Designing a nanobody against PhoB

How can a protein hold on to a surface that is partly oily and partly charged? The site on the phosphate regulon transcriptional regulatory protein PhoB, from Nitrospira sp., poses this problem: a strand runs beside a leucine-bearing helix, with acidic and basic side chains nearby. Nonpolar groups gain from burial, while polar groups need partners to replace the water they give up. All structures and binding effects here are computed, so however plausible they seem, none has been measured.

Target sequence: MDLTCHEVLVNGHAVDLTPREFQILKQFLESPRRVFSRQEMFNRVWGEGYALEEHALDVHIHSLRQKIEQNPASPTCLLTVRGVGYKLRG

Starting nanobody: QVQLQESGGGLVQPGGSLRLSCAASGSISDIDALGWYRQAPGKQREQVATIYSVGIIMYADSVKGRFTISRDNAKNTVYLQMNSLKPEDTAVYYCNAKDYRGYDGTDQSWGQGTQVTVSS

Folding the sequences together gives this model.
């Protein structure tokens, strides 16, 4: 699947996702009740065997929230699970 | 289990419109993603449009601005309005429903398909 060949709409308006943001969102959309640890999400998107770069994921989560949340400072869709990681509210 | 029945396909001239319908029955309250895929002869089945339970809609770039997916919850039916049809839209269109079961596995259901043919 060519990850740059899709249009994503949130509440009726198109959002421009980078390829990495799209990959992350797709993982959440296809596992809506799953809490992903940072290591797990990193492995699925960047590939296993790479050193974990936790700030890289957090930067992308922050950017994704700016694009899909009504209020990014109080997210209701893409949630932090403290001490564990992130999940998409199903 | 979810059962899916498509309708609305047919023959149409380039520039024309069709509206596909997919009636869902069974365990429909657990559907996480509902949408349309298509398969042209000699090609792999490809995603066309998906509506996710969280309200996010995803379209293939090749159909953006021309196709609109919508859902009527009262009738448990998803629609694909196809406008400005082109010959390259010719394919069998399949309805697909996915239930992402917890942390493991995905149950999915496919309709039997409806043929869309766009030609002069």
């Amino acid at each position: 699947m060519d990850l740059t060949c899709h249009e994503v709409l949130v509440n009726g308006h198109a959002v421009d996702l980078t390829p990495r943001e799209f990959q992350i969102l797709k993982q959440f959309l296809e596992s809506p009740r799953r809490v992903f640890s940072r290591q797990e999400m990193f492995n699925r998107v960047w590939g296993e065997g790479y050193a974990l770069e936790e700030h890289a994921l957090d930067v992308h989560i922050h950017s994704l929230r700016q694009k899909i949340e009504q209020n990014p400072a109080s997210p209701t869709c893409l949630l932090t699970v403290r001490g564990v990681g992130y999940k998409l509210r199903g | 289990q979810v059962q899916l029945q498509e309708s609305g396909g047919g023959l149409v001239q380039p520039g024309g419109s069709l509206r596909l319908s997919c009636a869902a029955s069974g365990s429909i309250s657990d559907i996480d993603a509902l949408g349309w895929y298509r398969q042209a002869p000699g090609k792999q089945r490809e995603q066309v449009a998906t509506i996710y339970s969280v309200g996010i809609i995803m379209y293939a770039d090749s159909v953006k601005g021309r196709f609109t997916i919508s859902r009527d919850n009262a009738k448990n039916t998803v629609y694909l309005q196809m406008n400005s049809l082109k010959p390259e839209d010719t394919a069998v269109y399949y309805c697909n429903a996915k239930d992402y079961r917890g942390y493991d596995g995905t149950d999915q259901s496919w309709g039997q398909g409806t043929q869309v043919t766009v030609s002069s």

Numbering runs sequentially along each chain, with no antibody scheme. At the start, the binder's CDR2 loop pairs with the target's strand and touches its helix, while CDR1 and CDR3 reach target Pro32 and Arg33. Every mutation is in the binder, and each candidate is built from and compared with the best design so far.

Q: Binder Val54 rests on target Leu88 and Gly90, while Tyr100 contacts target Glu30, Pro32 and Arg33. What follows from valine 54 to tryptophan with tyrosine 100 to valine?

A: The predicted effect is negative, and the starting design stays. No reliable pose emerges. Crowding at 54 or lost aromatic contact at 100 could be responsible.

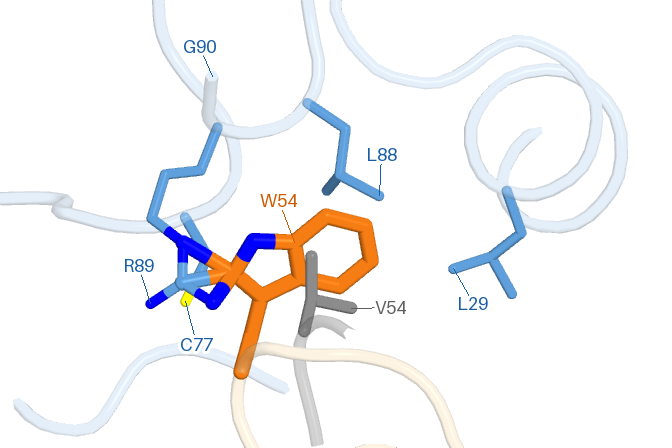
Valine 54 to tryptophan near target Leu29, Leu88 and Gly90, with the old side chain gray, the new one orange and target residues blue. Throughout, dashed lines are the polar contacts of just the one model drawn; the text goes by what most predictions agree on, which may be fewer bonds.

Q: In CDR2, Met58 lies against target His6 and Phe22. What does methionine 58 to isoleucine do?

A: Predicted affinity is higher, and the mutation is kept. Ile58 retains both contacts and adds target Leu29. A stiffer, branched side chain probably fits this nonpolar patch more snugly.

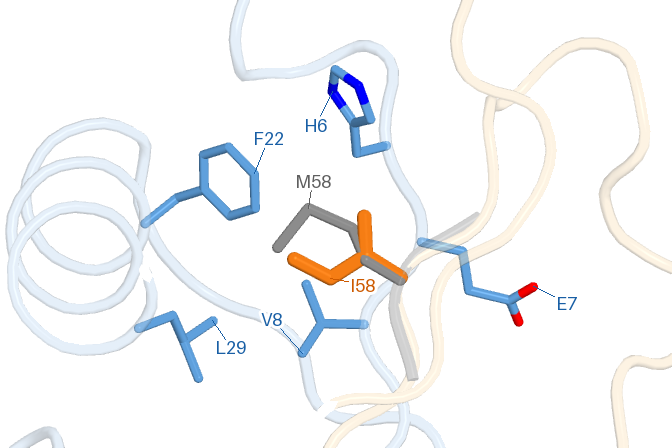
Methionine 58 to isoleucine beside target His6, Phe22 and Leu29.

Q: Binder Ile56 sits on target Leu25 and Leu29, and Arg101 in CDR3 grazes target Arg33. How do isoleucine 56 to arginine and arginine 101 to aspartate fare?

A: This candidate comes out far behind in the prediction and is dropped. Its placement is uncertain. Putting a charge among leucines is a likely cost, although neither mutation is tested alone.

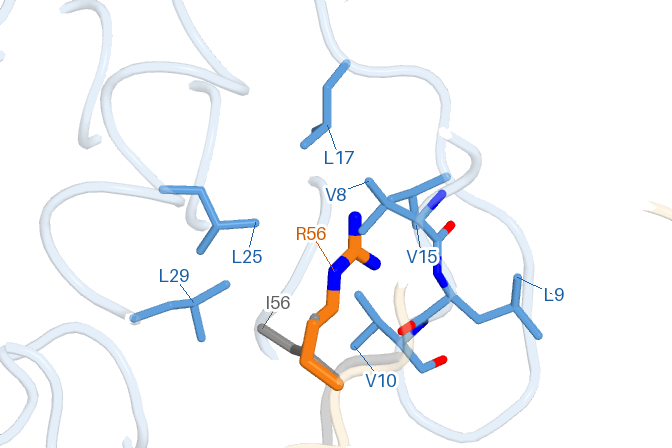
Isoleucine 56 to arginine, overlaid on the earlier pose, near target Val10, Leu25 and Leu29.

Q: Binder Ser53 has no lasting contact, whereas Ile58 touches target His6, Phe22 and Leu29. What about serine 53 to histidine with isoleucine 58 to histidine?

A: The pair is predicted to be very harmful and is discarded. There is no dependable structure to inspect. A polar ring may suit the patch under 58 badly, but His53 could contribute too.

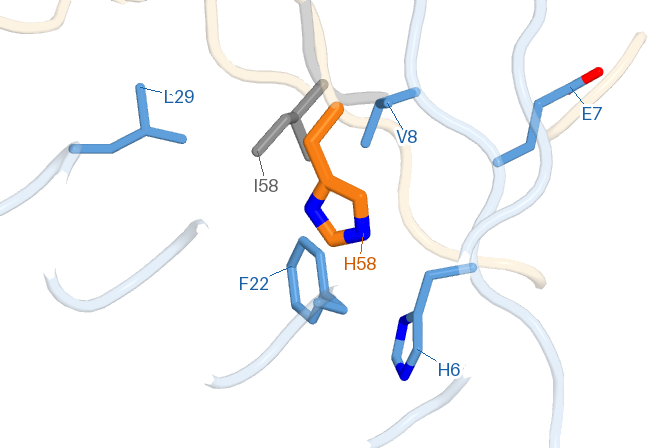
Isoleucine 58 to histidine near target His6, Phe22 and Leu29.

Q: Binder Ile57 makes a backbone hydrogen bond with target Leu9, next to Ile58 on its patch. What happens with isoleucine 57 to aspartate and isoleucine 58 to valine?

A: Predicted affinity is about unchanged, so both isoleucines stay. Asp57 keeps the bond, which does not involve its side chain. The shorter Val58 holds target His6 and Phe22 but loses Leu29.

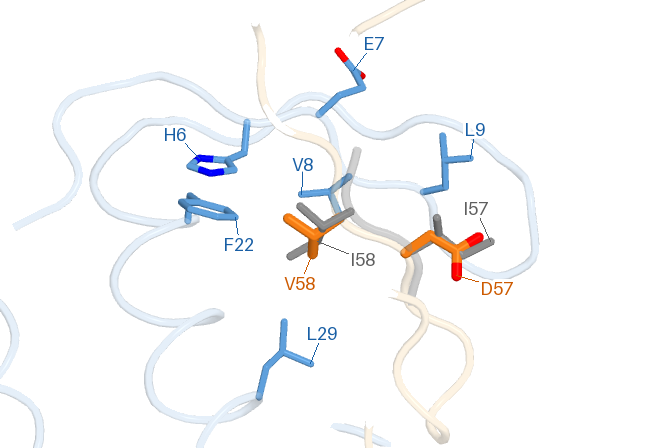
Isoleucine 57 to aspartate and isoleucine 58 to valine, with target His6, Leu9, Phe22 and Leu29.

Q: With Val54 on target Leu88 and Gly90, and Ile57 bonded to target Leu9, what comes of valine 54 to isoleucine and isoleucine 57 to glutamine?

A: The result is a better predicted binder, and both mutations carry forward. Ile54 touches target Leu29 and Leu88, while Gln57 preserves the backbone bond. The extra carbon at 54 may help bridge the leucines, though its share is not isolated.

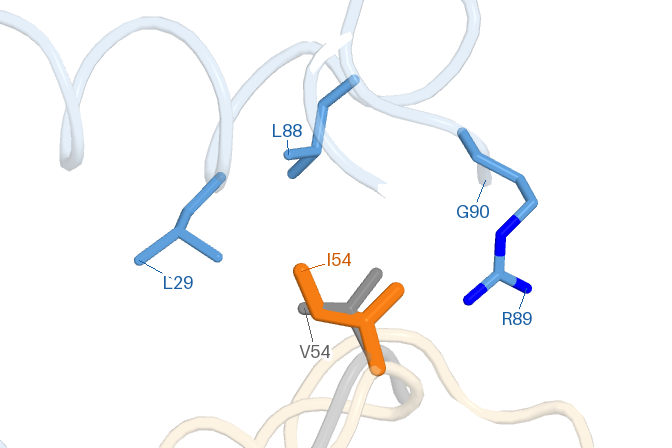
Valine 54 to isoleucine among target Leu29, Leu88 and Gly90.

Q: In CDR2, Tyr52 hydrogen-bonds to target Lys26 and leans on Leu29, while Tyr103 in CDR3 has no stable contact. What do tyrosine 52 to tryptophan and tyrosine 103 to phenylalanine bring?

A: Predicted affinity is lower, and neither is kept. Trp52 still touches target Leu29 but lacks the bond to Lys26, and Phe103 finds no partner. Binder Ile54 loses target Leu29, perhaps displaced by the larger ring.

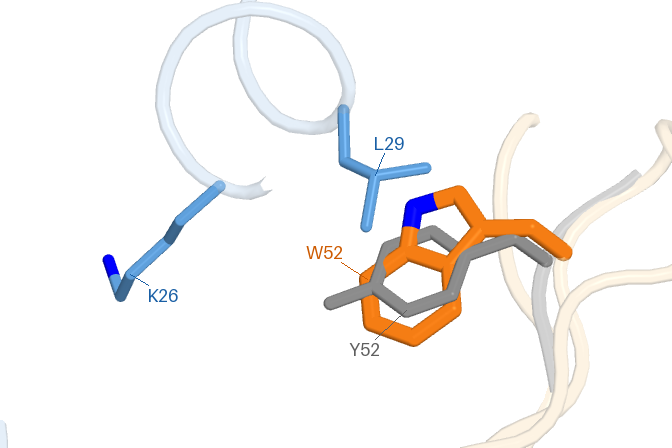
Tyrosine 52 to tryptophan beside target Lys26 and Leu29.

Q: Binder Ile56 still rests on target Leu25 and Leu29. What is the effect of isoleucine 56 to tryptophan?

A: The predicted effect is strongly negative, so isoleucine remains. Trp56 reaches target Val10, Leu25, Ile68, Cys77 and Leu88, but loses Leu29, and binder Ile54 comes off target Leu88. The bulky ring may disturb the loop's fit despite touching more residues.

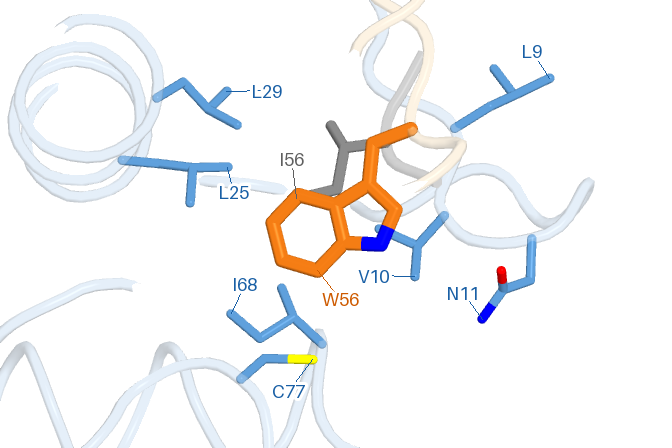
Isoleucine 56 to tryptophan among target Val10, Leu25, Ile68 and Cys77.

Q: Binder Tyr52 contacts target Lys26 and Leu29, and Ile56 contacts target Leu25 and Leu29. How do tyrosine 52 to phenylalanine and isoleucine 56 to leucine compare?

A: They give a much poorer predicted binder and are set aside. No trustworthy pose is found. The missing hydroxyl or the altered branching could matter; similar chemistry does not guarantee a similar fit.

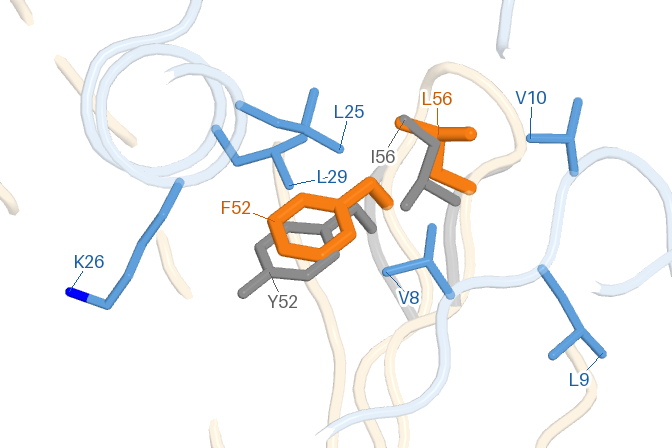
Tyrosine 52 to phenylalanine and isoleucine 56 to leucine near target Leu25, Lys26 and Leu29.

Q: Binder Tyr52 has its hydrogen bond to target Lys26 and its ring on Leu29. What does tyrosine 52 to alanine do?

A: It comes out ahead in the prediction and becomes the best design so far. Ala52 only brushes target Leu29, and the binder shifts. Framework Tyr37 now hydrogen-bonds to target Glu30, and Gln47 meets target Lys26, although CDR2 gives up some contact with target Leu29 and His6. Removing the ring apparently permits a more favorable seating.

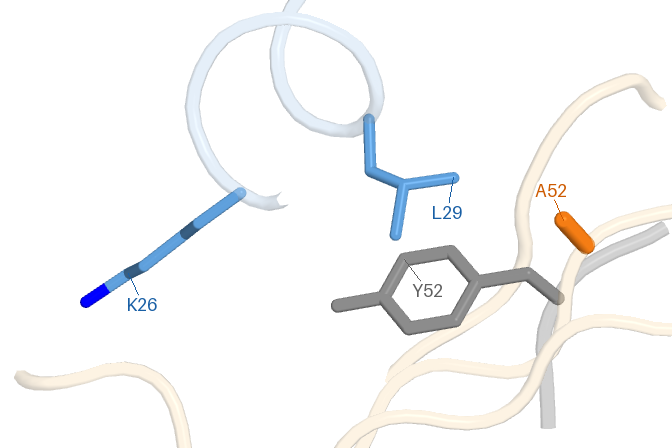
Tyrosine 52 to alanine beside target Lys26 and Leu29.

Q: In CDR3, Thr106 lightly touches target Ser31 and Pro32. What follows from threonine 106 to serine?

A: Predicted affinity is much lower, and threonine stays. Ser106 skims target Glu30 and Ser31, while the framework loses its hold on target Glu30 and Lys26, and contacts with target Cys5 and His6 return. The methyl group may support the shifted pose, but local contacts hardly explain so large an effect.

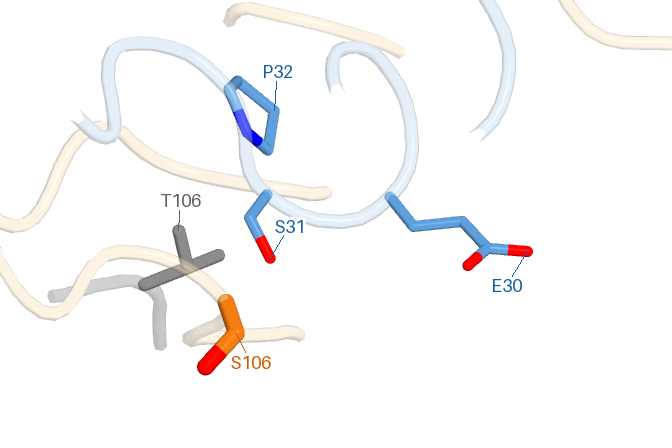
Threonine 106 to serine near target Glu30, Ser31 and Pro32.

Q: Binder Ile56 now packs against target Leu25 alone. What about isoleucine 56 to glycine?

A: This is predicted to be severely harmful and is not adopted. No convincing pose forms. Glycine probably leaves a gap and loosens the loop.

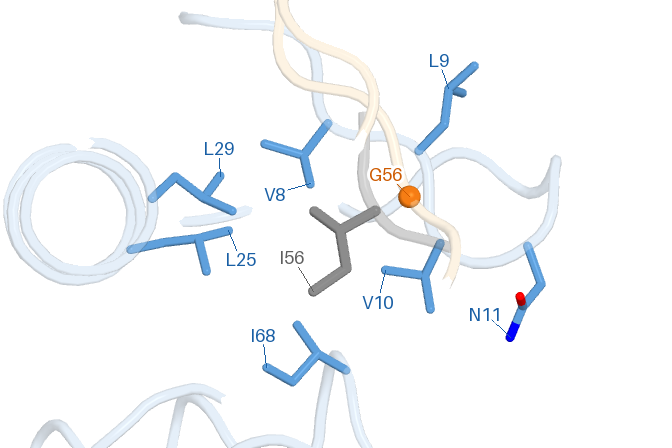
Isoleucine 56 to glycine, overlaid on the earlier pose, near target Val10, Leu25 and Leu29.

Q: In CDR1, Leu34 has no lasting target contact, while Gln57 bonds to and lies against target Leu9. What results from leucine 34 to methionine with glutamine 57 to isoleucine?

A: The predicted effect is positive, and both are kept. Ile57 maintains the Leu9 contacts, and Met34 stays off the target. Binder Gln47 and Thr50 gain target Glu30, and Tyr100 bonds to the target Leu29 backbone, while Asp32 loses its salt bridge to target Arg33. Isoleucine may suit the neighboring leucine better, or Met34 may act from within the fold.

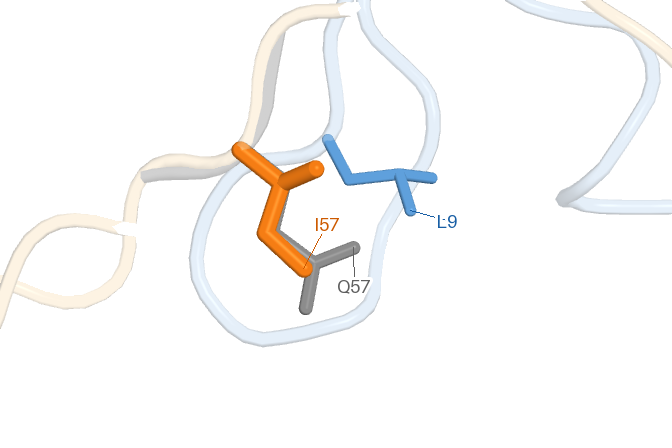
Glutamine 57 to isoleucine beside target Leu9.

Q: In CDR3, Gly105 grazes target Pro32 and Arg33. How does glycine 105 to leucine fare?

A: It comes out behind in the prediction, so glycine stays. Leu105 finds no steady partner. Binder Asp32 regains its salt bridge, but Tyr37, Gln47 and Thr50 lose contacts with target Glu30, which seems a poor trade.

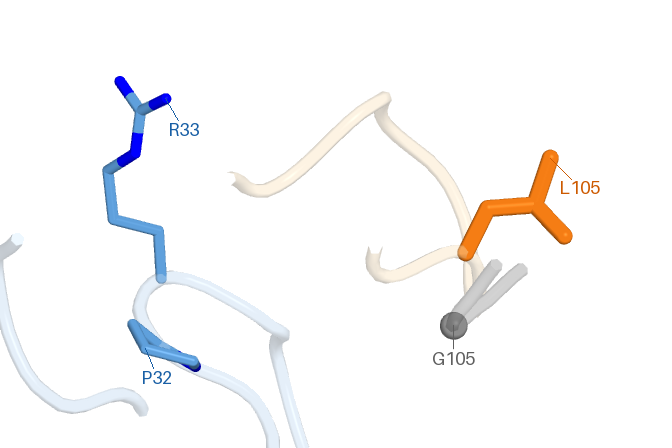
Glycine 105 to leucine near target Pro32 and Arg33.

Q: In CDR2, Gly55 makes a backbone hydrogen bond with target Asn11. What happens with glycine 55 to tyrosine?

A: The candidate is a far poorer predicted binder and is dropped. Its pose cannot be assigned with confidence. The loop may need a backbone shape that favors glycine, or lack room for a ring.

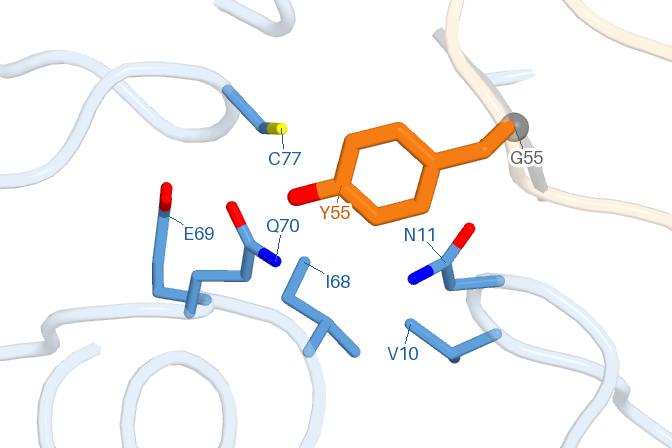
Glycine 55 to tyrosine near target Val10, Asn11 and Ile68.

Q: Binder Asp32 touches target Gly90, and Thr50 hydrogen-bonds to target Glu30. What do aspartate 32 to glycine and threonine 50 to serine do?

A: Predicted affinity falls steeply, and neither is retained. Both new residues lack steady contacts, and the framework loses packing on target Lys26 and Glu30. Either mutation could have unsettled the pose.

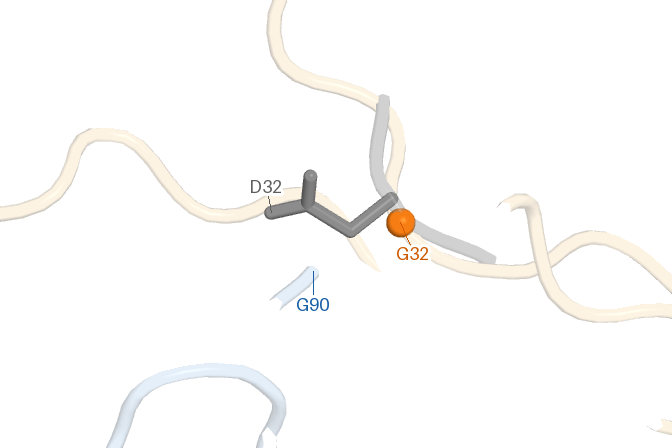
Aspartate 32 to glycine near target Gly90.

Q: Binder Ile58 now covers target Val8, Phe22, Lys26 and Leu29, while Tyr103 has no stable partner. What comes of isoleucine 58 to valine with tyrosine 103 to glycine?

A: The predicted effect is strongly negative, and the pair is discarded. Val58 keeps target Val8 and Phe22 but trades Lys26 and Leu29 for His6, and Gly103 just brushes target Arg33. Framework packing on target Lys26 and Glu30 disappears. Valine was tolerated earlier alongside Asp57, so the shifted pose may need isoleucine's reach, or glycine may loosen CDR3.

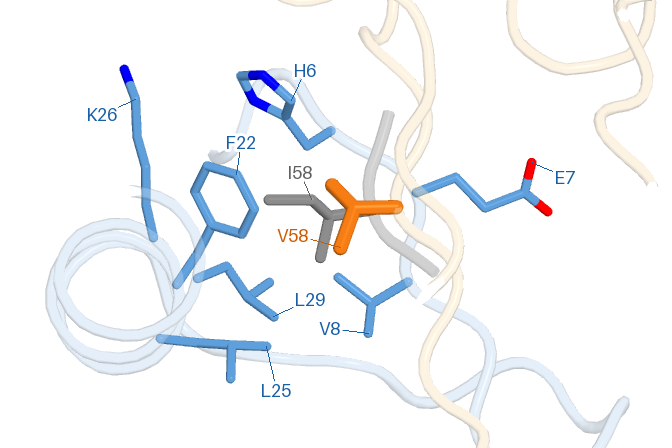
Isoleucine 58 to valine among target His6, Val8, Phe22, Lys26 and Leu29.

Q: Binder Ser53 grazes target Gly90, Gly105 grazes target Pro32 and Arg33, and Gln108 rests on target Pro32. What about serine 53 to asparagine, glycine 105 to leucine and glutamine 108 to aspartate?

A: Together they are predicted to be helpful, and all are kept. None of the new residues touches the target steadily. Binder Asp32 recovers target Pro32 and the Arg33 salt bridge, while Gln47 and Thr50 release target Glu30 and Tyr37 holds on. Leu105 alone was unfavorable, so its companions presumably matter, though the contacts do not show how.

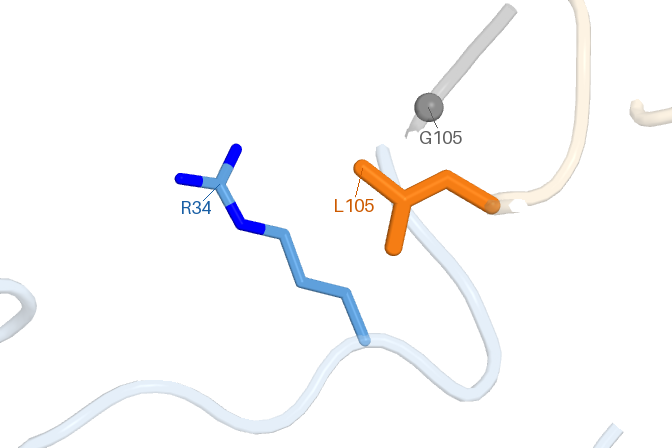
Glycine 105 to leucine near target Arg34, with the earlier binder overlaid on the new pose.

This candidate is the best overall, a far better predicted binder than the start, with a confidently modelled interface. It differs by Met34, Ala52, Asn53, Ile54, Ile58, Leu105 and Asp108.

Final nanobody: QVQLQESGGGLVQPGGSLRLSCAASGSISDIDAMGWYRQAPGKQREQVATIANIGIIIYADSVKGRFTISRDNAKNTVYLQMNSLKPEDTAVYYCNAKDYRGYDLTDDSWGQGTQVTVSS

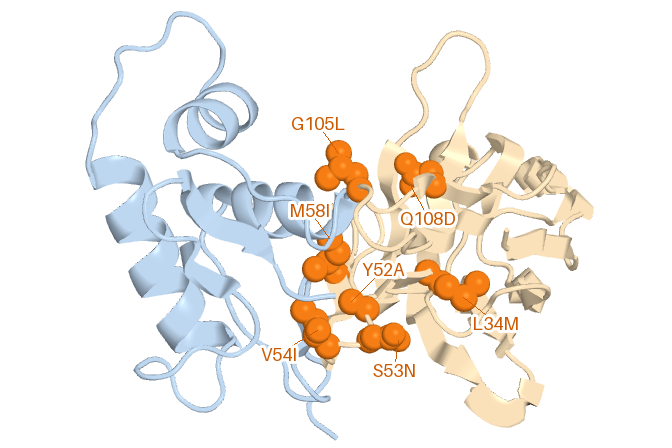
The final complex, with the target pale blue, the binder pale orange and side chains that differ from the start as orange spheres.

What does this target want? The predictions favor a CDR2 whose backbone at Gly55, Ile57 and Tyr59 pairs with target Asn11, Leu9 and Glu7. They favor medium-sized, branched nonpolar side chains around it: Ile54 on target Cys77 and Leu88, Ile56 on target Leu25, and Ile58 on target Val8, Phe22, Lys26 and Leu29. Position 57 accepts more variety.

They also favor a small residue at binder position 52, which appears to let Tyr37 and Gln47 reach target Glu30 and Lys26. In the final model, complementary charges line the rim, with binder Lys98 on target Glu30 and binder Asp32 on target Arg33, while Thr106 bonds to the target Pro32 backbone.

The predictions argue against a bulky ring at 55, tryptophan or glycine at 56, and serine at 106. Paired mutations also cast doubt on a charge at 56, tryptophan at 54 and histidine at 58. Overall, they favor a close fit along the strand and helix over simply adding bulk.